Side-chain edits in a minibinder against a resolvase-type recombinase

The starting design is a 63-residue helical minibinder that lies against a mostly helical face of its target, a resolvase/invertase-type recombinase catalytic domain-containing protein from Actinomycetota. Its third helix supplies most of the interface, with help from the second helix and the loop before it.

Target sequence: MMVRAAAYIRTESSSGLPSLEEQERAVETYAAQRGYELVATYRDIEAPGHLLYHKPALKEAINNIKELEEWEVLVVADPRCVSETPSALHEFVHKLSLYGNRLESPVKSWERLLEEMREYRRSMARKGG

Starting design: MEEVERRARGYVREDFERGDYRNGEVEATFARVGAESDELAERVFFVFLDHRRELRDARRAAQ

Predicted complex (target, then binder):
């Protein structure tokens, strides 16, 4: 059984993110290199970078986990596609880790994202108790 | 912060009790909540993410 992946693409002309075409190539290349079956692509075109709930296609990707366990891995060209807000990204990574899903990209591994999320959570525990 | 979390859980529970998670219903919920508060809507996003995991786990246990 192949690992099933969904791609998530978000463009925002002011963000420094790659173009739509560049992101499509990046996620397809990454999935092929890893031997993933790319079962869906979710696209938020010219969507704001910070607030997760402003991203309709990201919400759709999450909603579809329930119905079919559609994807194990969410592939992005860059984790900033999910959110430009580090705390939101770390919380998203934390939630995926609890569910047995992963967020992967060619620019930052899942293992690195987990490491960064854990450091963030330790930092918040020290500050806020 | 605790009130925001409590309210977010209330919205998600209400959707769950209706038993309807079609994508259109999800967007309507977020539109309604976001009109009130971005902070509340962001909290609802993460509670929805948790709730999707809980539904998946319940389905697996039933099979």

The binder's Phe45, Phe46 and Leu49 cover a hydrophobic patch that includes target Leu52, Ile62 and Phe92. The early part of the third helix meets target Leu51 and Tyr53, while its arginine-rich later turns reach target Lys66, Glu69 and Tyr99. Every structure and binding outcome here comes from computation rather than experiment. Each trial edits the best binder so far, called the template.

1. The edit is Arg52 to Val, replacing a residue that hydrogen-bonds to target Asn63 and rests against Lys66. Relative to the template, this variant is predicted to bind far better, and it becomes the new template. The valine touches target Ile62 and Ile65 as well as Asn63 and Lys66. A compact hydrophobic group probably suits these isoleucines better than a long, charged one.

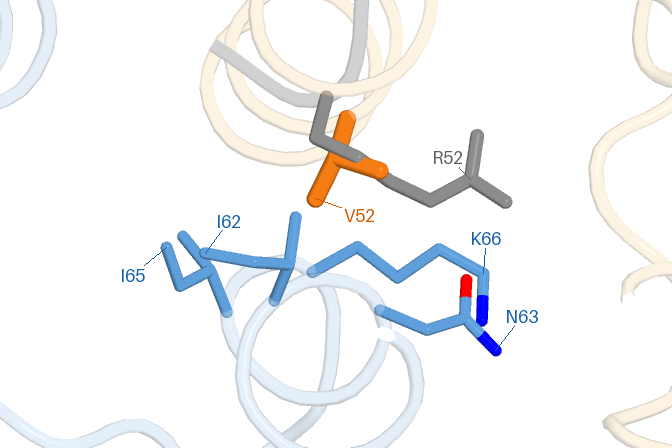
Arg52 to Val beside target Ile62, Asn63, Ile65 and Lys66, with the old side chain gray, the new one orange and target residues blue. Only one of the repeated predictions is pictured each time, with dashes for its possible hydrogen bonds; the description keeps to bonds found in a majority of the models.

2. The edits are Glu42 to Asp and Phe46 to Gln. Glu42 lies against target Leu51, Leu52 and Tyr53, hydrogen-bonding to the backbone of Leu52 and Tyr53, while Phe46 touches target Leu52, Glu91, Phe92 and Lys95. Incorporating both is expected to reduce affinity greatly, so the template stays. Asp42 keeps the hydrogen bonds but no longer packs against target Tyr53, and Gln46 bonds to the backbone of target Ala88 but leaves Leu52 and Phe92. Lost nonpolar contact at either position could be responsible.

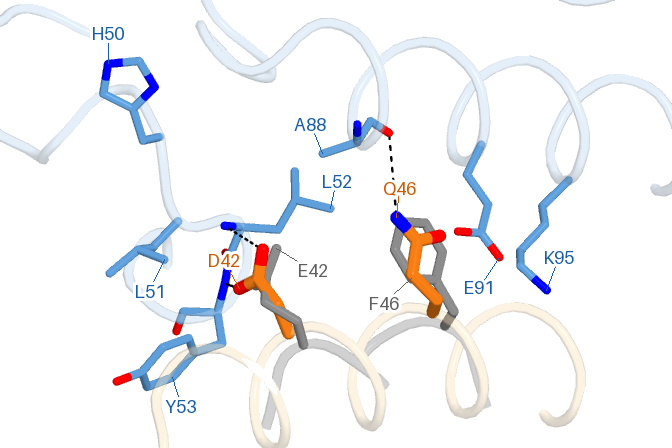
Phe46 to Gln and Glu42 to Asp near target Leu52, Tyr53, Ala88 and Glu91.

3. Glu42 to Ile is paired with Asp50 to Glu. Glu42 holds the target backbone, while Asp50 forms a salt bridge with target Lys95 and hydrogen-bonds to Tyr99. As for this pair, the binder ends up with far worse predicted binding, and neither edit is kept. The variant cannot be placed reliably, so its contacts are unknown. An isoleucine side chain cannot accept hydrogen bonds, which may contribute.

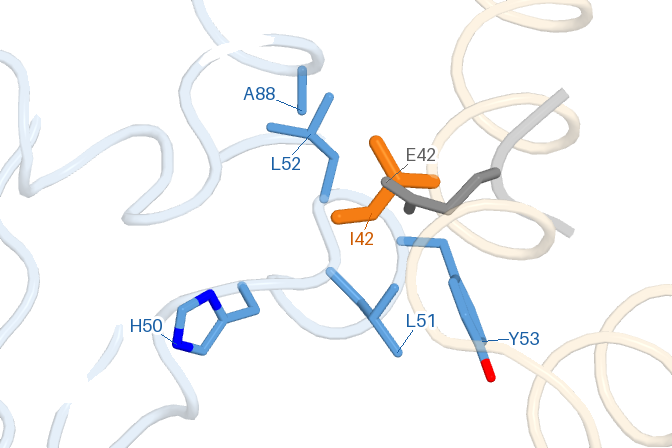
Glu42 to Ile, laid onto the template's pose, near target Leu51, Leu52 and Tyr53.

4. Glu42 to Gln and Phe46 to Glu alter the residues on the target's Leu52 and Tyr53 backbone and its Phe92 patch, respectively. Carrying both, the binder is expected to attach much less firmly, and the template stands. No dependable binding geometry emerges. Glutamine lacks the charge that may favor backbone NH groups, and Glu46 would put an acid near target Glu91, but the two effects cannot be separated.

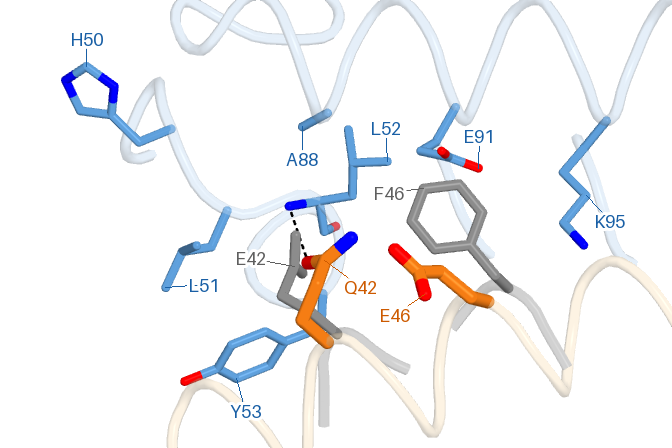
Glu42 to Gln and Phe46 to Glu with target Leu52, Tyr53, Glu91 and Lys95.

5. The edits are Glu2 to Ser and Tyr21 to Phe. Glu2 has no lasting target contact, while Tyr21 hydrogen-bonds to target Asn63 and leans on Asn63 and Lys66. Relative to the template, the pair is predicted to bind better, and both edits carry forward. Ser2 stays clear of the target, and Phe21 keeps the packing without the hydrogen bond. The hydroxyl may cost more to strip of water than its bond repays, though Ser2 could also contribute.

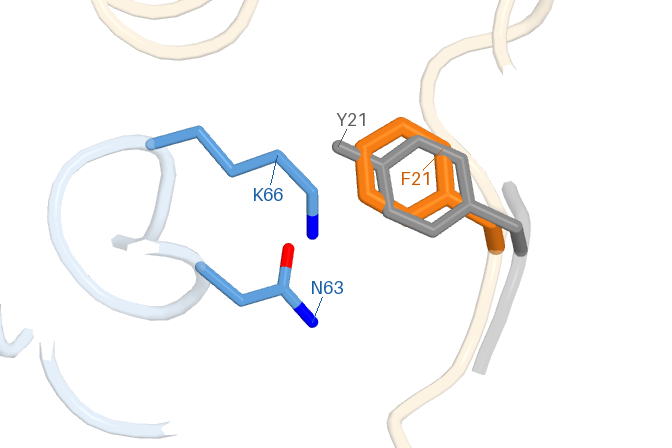
Tyr21 to Phe beside target Asn63 and Lys66.

6. Asn23 to Glu comes with Arg43 to Leu. Asn23 hydrogen-bonds to target Glu60 and Asn63, and Arg43 forms a salt bridge with target Glu91. Incorporating these edits is predicted to reduce affinity, so both are dropped. Glu23 sits close to the like charge of target Glu60, and Leu43 makes no consistent contact. Repulsion and the lost salt bridge are both plausible causes.

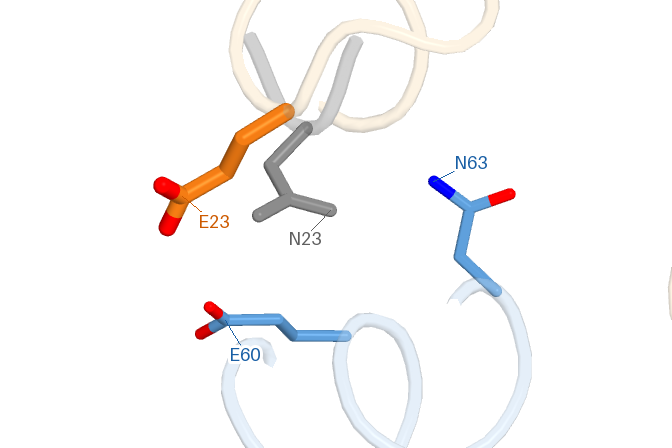
Asn23 to Glu beside target Glu60 and Asn63.

7. The edits are Ala28 to Glu, away from the interface, and Phe46 to Leu, where the ring touches target Leu52, Glu91, Phe92 and Lys95. As for these edits, the modelled binder ends up binding about as well as before, and the template is unchanged. Glu28 remains out of contact, and Leu46 retains only target Glu91 and Lys95. This suggests that position 46 can do without a ring if it stays hydrophobic.

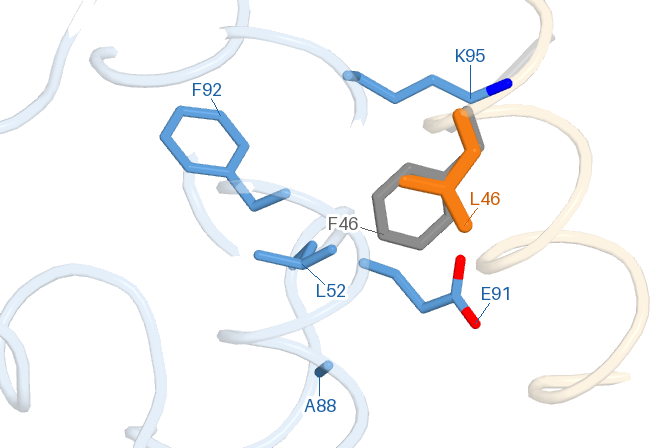
Phe46 to Leu among target Leu52, Glu91, Phe92 and Lys95.

8. Phe48 to Met accompanies Arg56 to Ile. Phe48 rests on target Ile62 and Asn63, while Arg56 touches target Ile65 and Glu70 and hydrogen-bonds to Asn101 and the Tyr99 backbone. Carrying the pair, the binder is predicted to attach far less firmly, and the template stays. Met48 only grazes target Lys59, and Ile56 keeps just target Ile65. Loss of the ring's packing, the arginine's hydrogen bonds or both likely explains the drop.

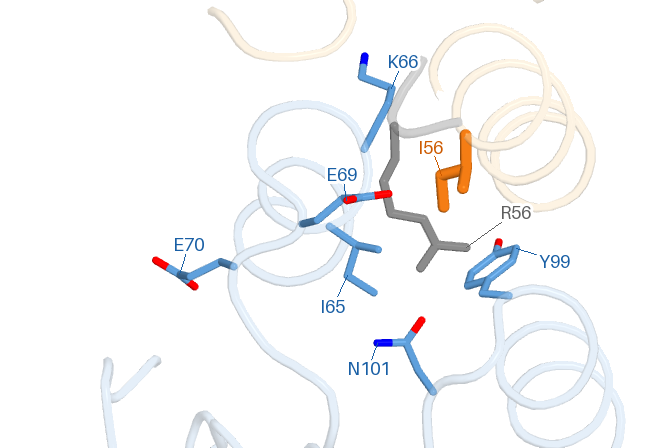
Arg56 to Ile near target Ile65, Glu70, Tyr99 and Asn101.

9. The edits are Arg22 to Ser and Asp38 to Pro. Arg22 brushes target Asn63, while Asp38 touches target Leu51 and hydrogen-bonds to Tyr53. Relative to the template, predicted binding is about the same, and neither edit is adopted. Ser22 remains marginal, and Pro38 only packs against target Tyr53. The aspartate's hydrogen bond appears dispensable, or proline may compensate by fitting the start of a helix.

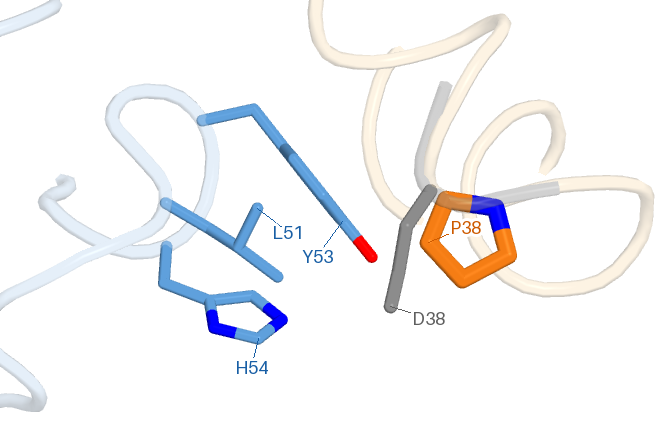
Asp38 to Pro beside target Leu51, Tyr53 and His54.

10. Phe48 to Trp is combined with Arg53 to Phe. Phe48 contacts target Ile62 and Asn63, and Arg53 contacts target Tyr99. Incorporating both is expected to boost affinity, and the variant becomes the template. Trp48 extends to target Lys59, while Phe53 sits among target Ile65, Leu96, Tyr99 and Asn101. Both rings probably bury more nonpolar surface, although neither can be credited alone.

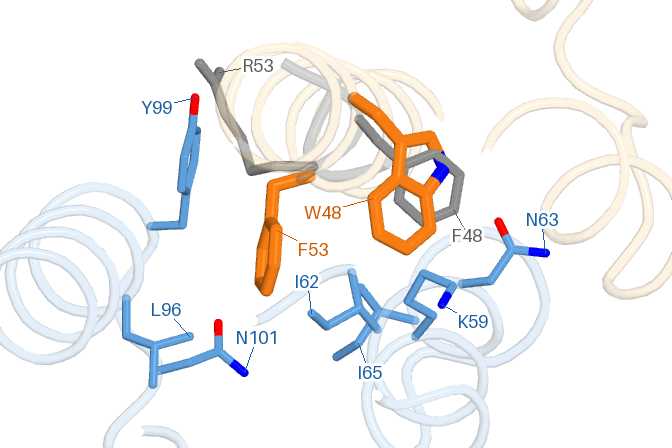
Arg53 to Phe and Phe48 to Trp against target Lys59, Ile62, Ile65, Leu96 and Tyr99.

11. The edits are Phe21 to Tyr and Val52 to Phe. Phe21 lies on target Asn63 and Lys66, and Val52 on target Ile62 and Lys66. As for this combination, the binder ends up binding worse in the prediction, so it is set aside. Tyr21 keeps only target Lys66, and Phe52 trades target Ile62 for Asn63. The ring may be too bulky for the valine's niche, and the restored hydroxyl may add a cost.

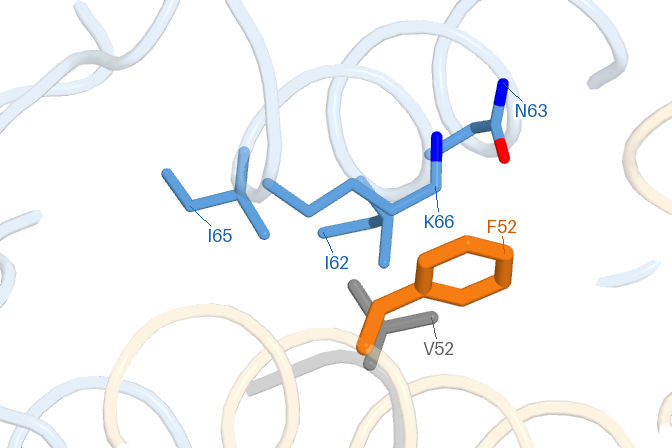
Val52 to Phe beside target Ile62, Asn63, Ile65 and Lys66.

12. The edit is Asn23 to Asp, at a residue that touches target Glu60 and hydrogen-bonds to Asn63. Carrying it, the binder is expected to attach less firmly, so Asn23 stays. The aspartate keeps the hydrogen bond but loses contact with target Glu60. Since its shape is nearly unchanged, charge repulsion is the likely cause, consistent with trial 6.

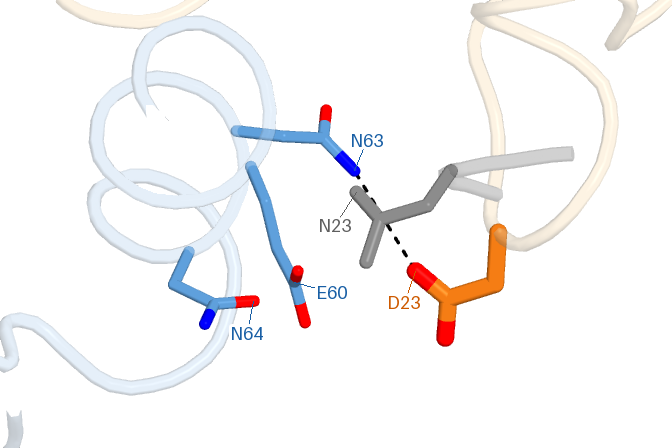
Asn23 to Asp near target Glu60, Asn63 and Asn64.

13. Phe21 to Trp replaces the ring lying on target Asn63 and Lys66. Relative to the template, this edit is predicted to bind worse and is not retained. Trp21 packs only against target Lys66, and its backbone hydrogen bond moves from Lys66 to Asn63. The larger ring seemingly fits this spot less well.

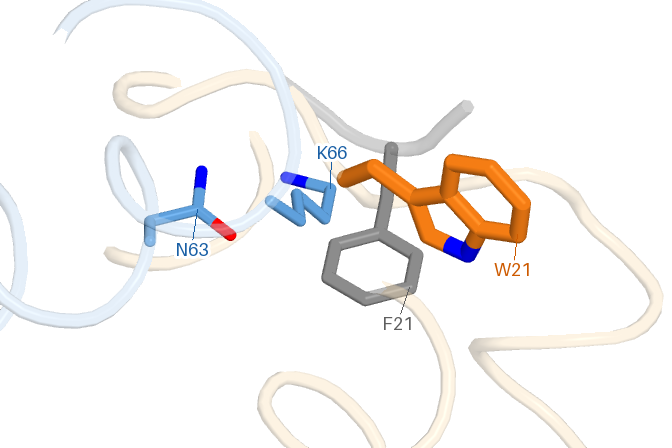
Phe21 to Trp beside target Asn63 and Lys66.

14. The edits are Asp20 to Trp and Phe30 to Tyr. Asp20 skims target Lys66, and Phe30 rests on target Tyr53 and Lys59. Incorporating them is predicted to reduce affinity sharply, and the template stands. Tyr30 keeps the same partners, but Trp20 finds none, and the binder's Phe21 loses its hold on target Asn63 and Lys66. A disturbed loop is a plausible cause, though the new hydroxyl cannot be excluded.

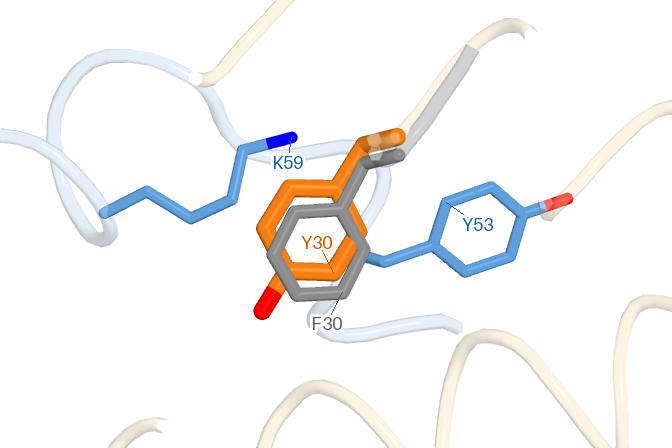
Phe30 to Tyr beside target Tyr53 and Lys59.

15. Phe53 to Met joins Arg56 to Leu. Both old residues contact target Ile65, Tyr99 and Asn101, with Phe53 also reaching target Leu96 and Arg56 target Glu69. As for this pair, computed binding ends up far worse, and both are discarded. Met53 loses target Ile65 and Leu96, while Leu56 touches only Ile65. As in trial 8, the arginine's hydrogen bonds vanish, which may matter alongside the thinner packing.

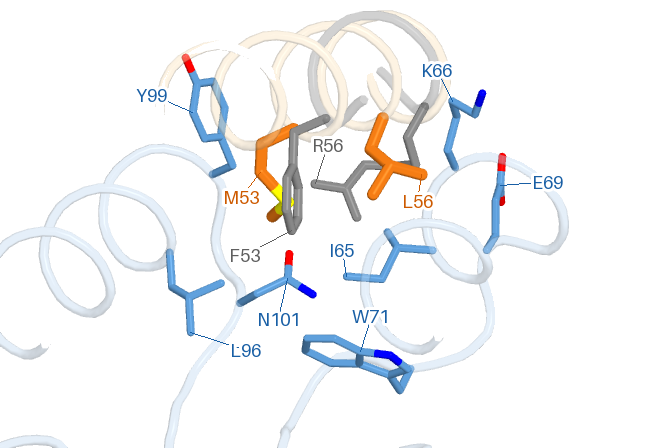
Phe53 to Met and Arg56 to Leu near target Ile65, Leu96, Tyr99 and Asn101.

16. The edits are Val26 to Ala and Ala41 to Val, at residues touching target Lys59 and Tyr53, respectively. Carrying both, the binder is predicted to attach much less firmly, and the template stays. Ala26 falls out of contact, Val41 still meets target Tyr53, and other binder residues lose contacts with target Pro56 and Asn63. A gap at one site and extra bulk at the other may shift how the binder sits.

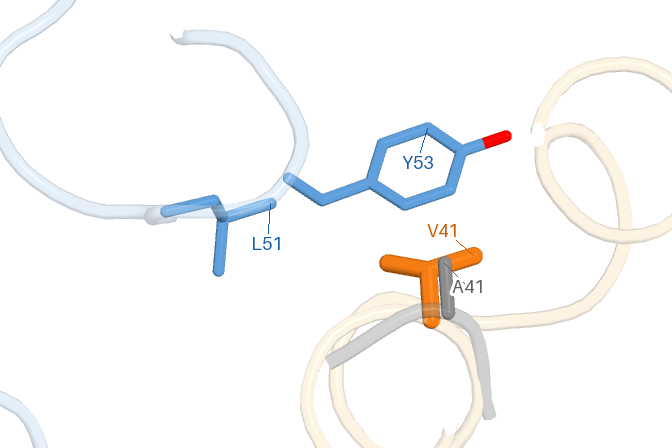
Ala41 to Val beside target Leu51 and Tyr53.

17. Glu27 to Asp is paired with Phe53 to Leu. Glu27 touches target Pro56 and forms a salt bridge with Lys59, while Phe53 contacts target Ile65, Leu96, Tyr99 and Asn101. Relative to the template, the pair is expected to bind worse and is not kept. Asp27 preserves the salt bridge but loses target Pro56, and Leu53 loses target Leu96 and Asn101. Both smaller side chains appear to lack reach.

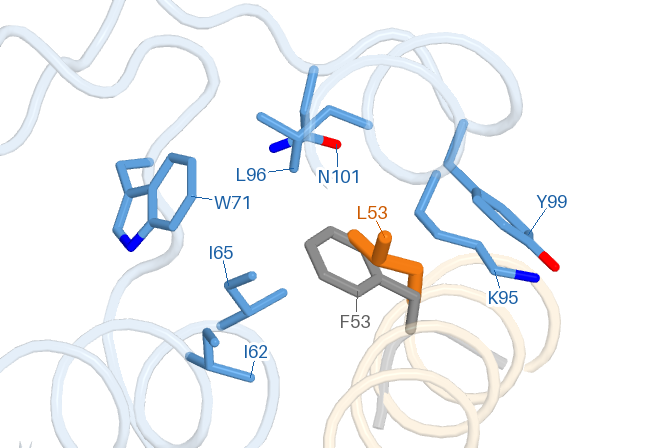
Phe53 to Leu among target Ile65, Leu96, Tyr99 and Asn101.

The best design is the template from trial 10, carrying Glu2 to Ser, Tyr21 to Phe, Phe48 to Trp, Arg52 to Val and Arg53 to Phe. It is predicted to bind far better than the start, and its interface is modelled with confidence.

Final design: MSEVERRARGYVREDFERGDFRNGEVEATFARVGAESDELAERVFFVWLDHVFELRDARRAAQ

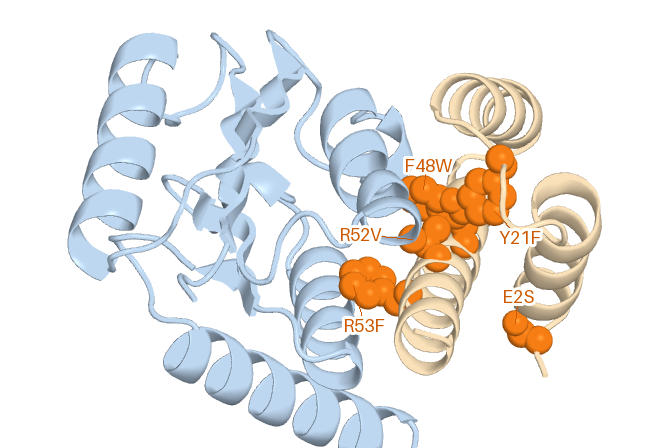
The final complex, with the target pale blue, the binder pale orange and side chains that differ from the start as orange spheres.

Against this target, the predictions favor a helix with a broad hydrophobic face. Binder Phe45, Phe46 and Leu49 cover the target's Leu52, Ile62 and Phe92, with leucine apparently tolerated at position 46. A compact valine at binder position 52 has the clearest support, while Trp48 and Phe53 are favored as a pair. At loop position 21, phenylalanine is preferred to tryptophan and possibly to tyrosine.

Around that face, the predictions favor keeping binder Glu42 on the backbone of target Leu52 and Tyr53, binder Arg56 bonded to target Tyr99 and Asn101, and a neutral Asn23 beside target Glu60. They disfavor an acid at binder position 23. On evidence from paired edits alone, they also argue against replacing Glu42 or Arg56, making position 46 polar, enlarging position 52 or shrinking position 53.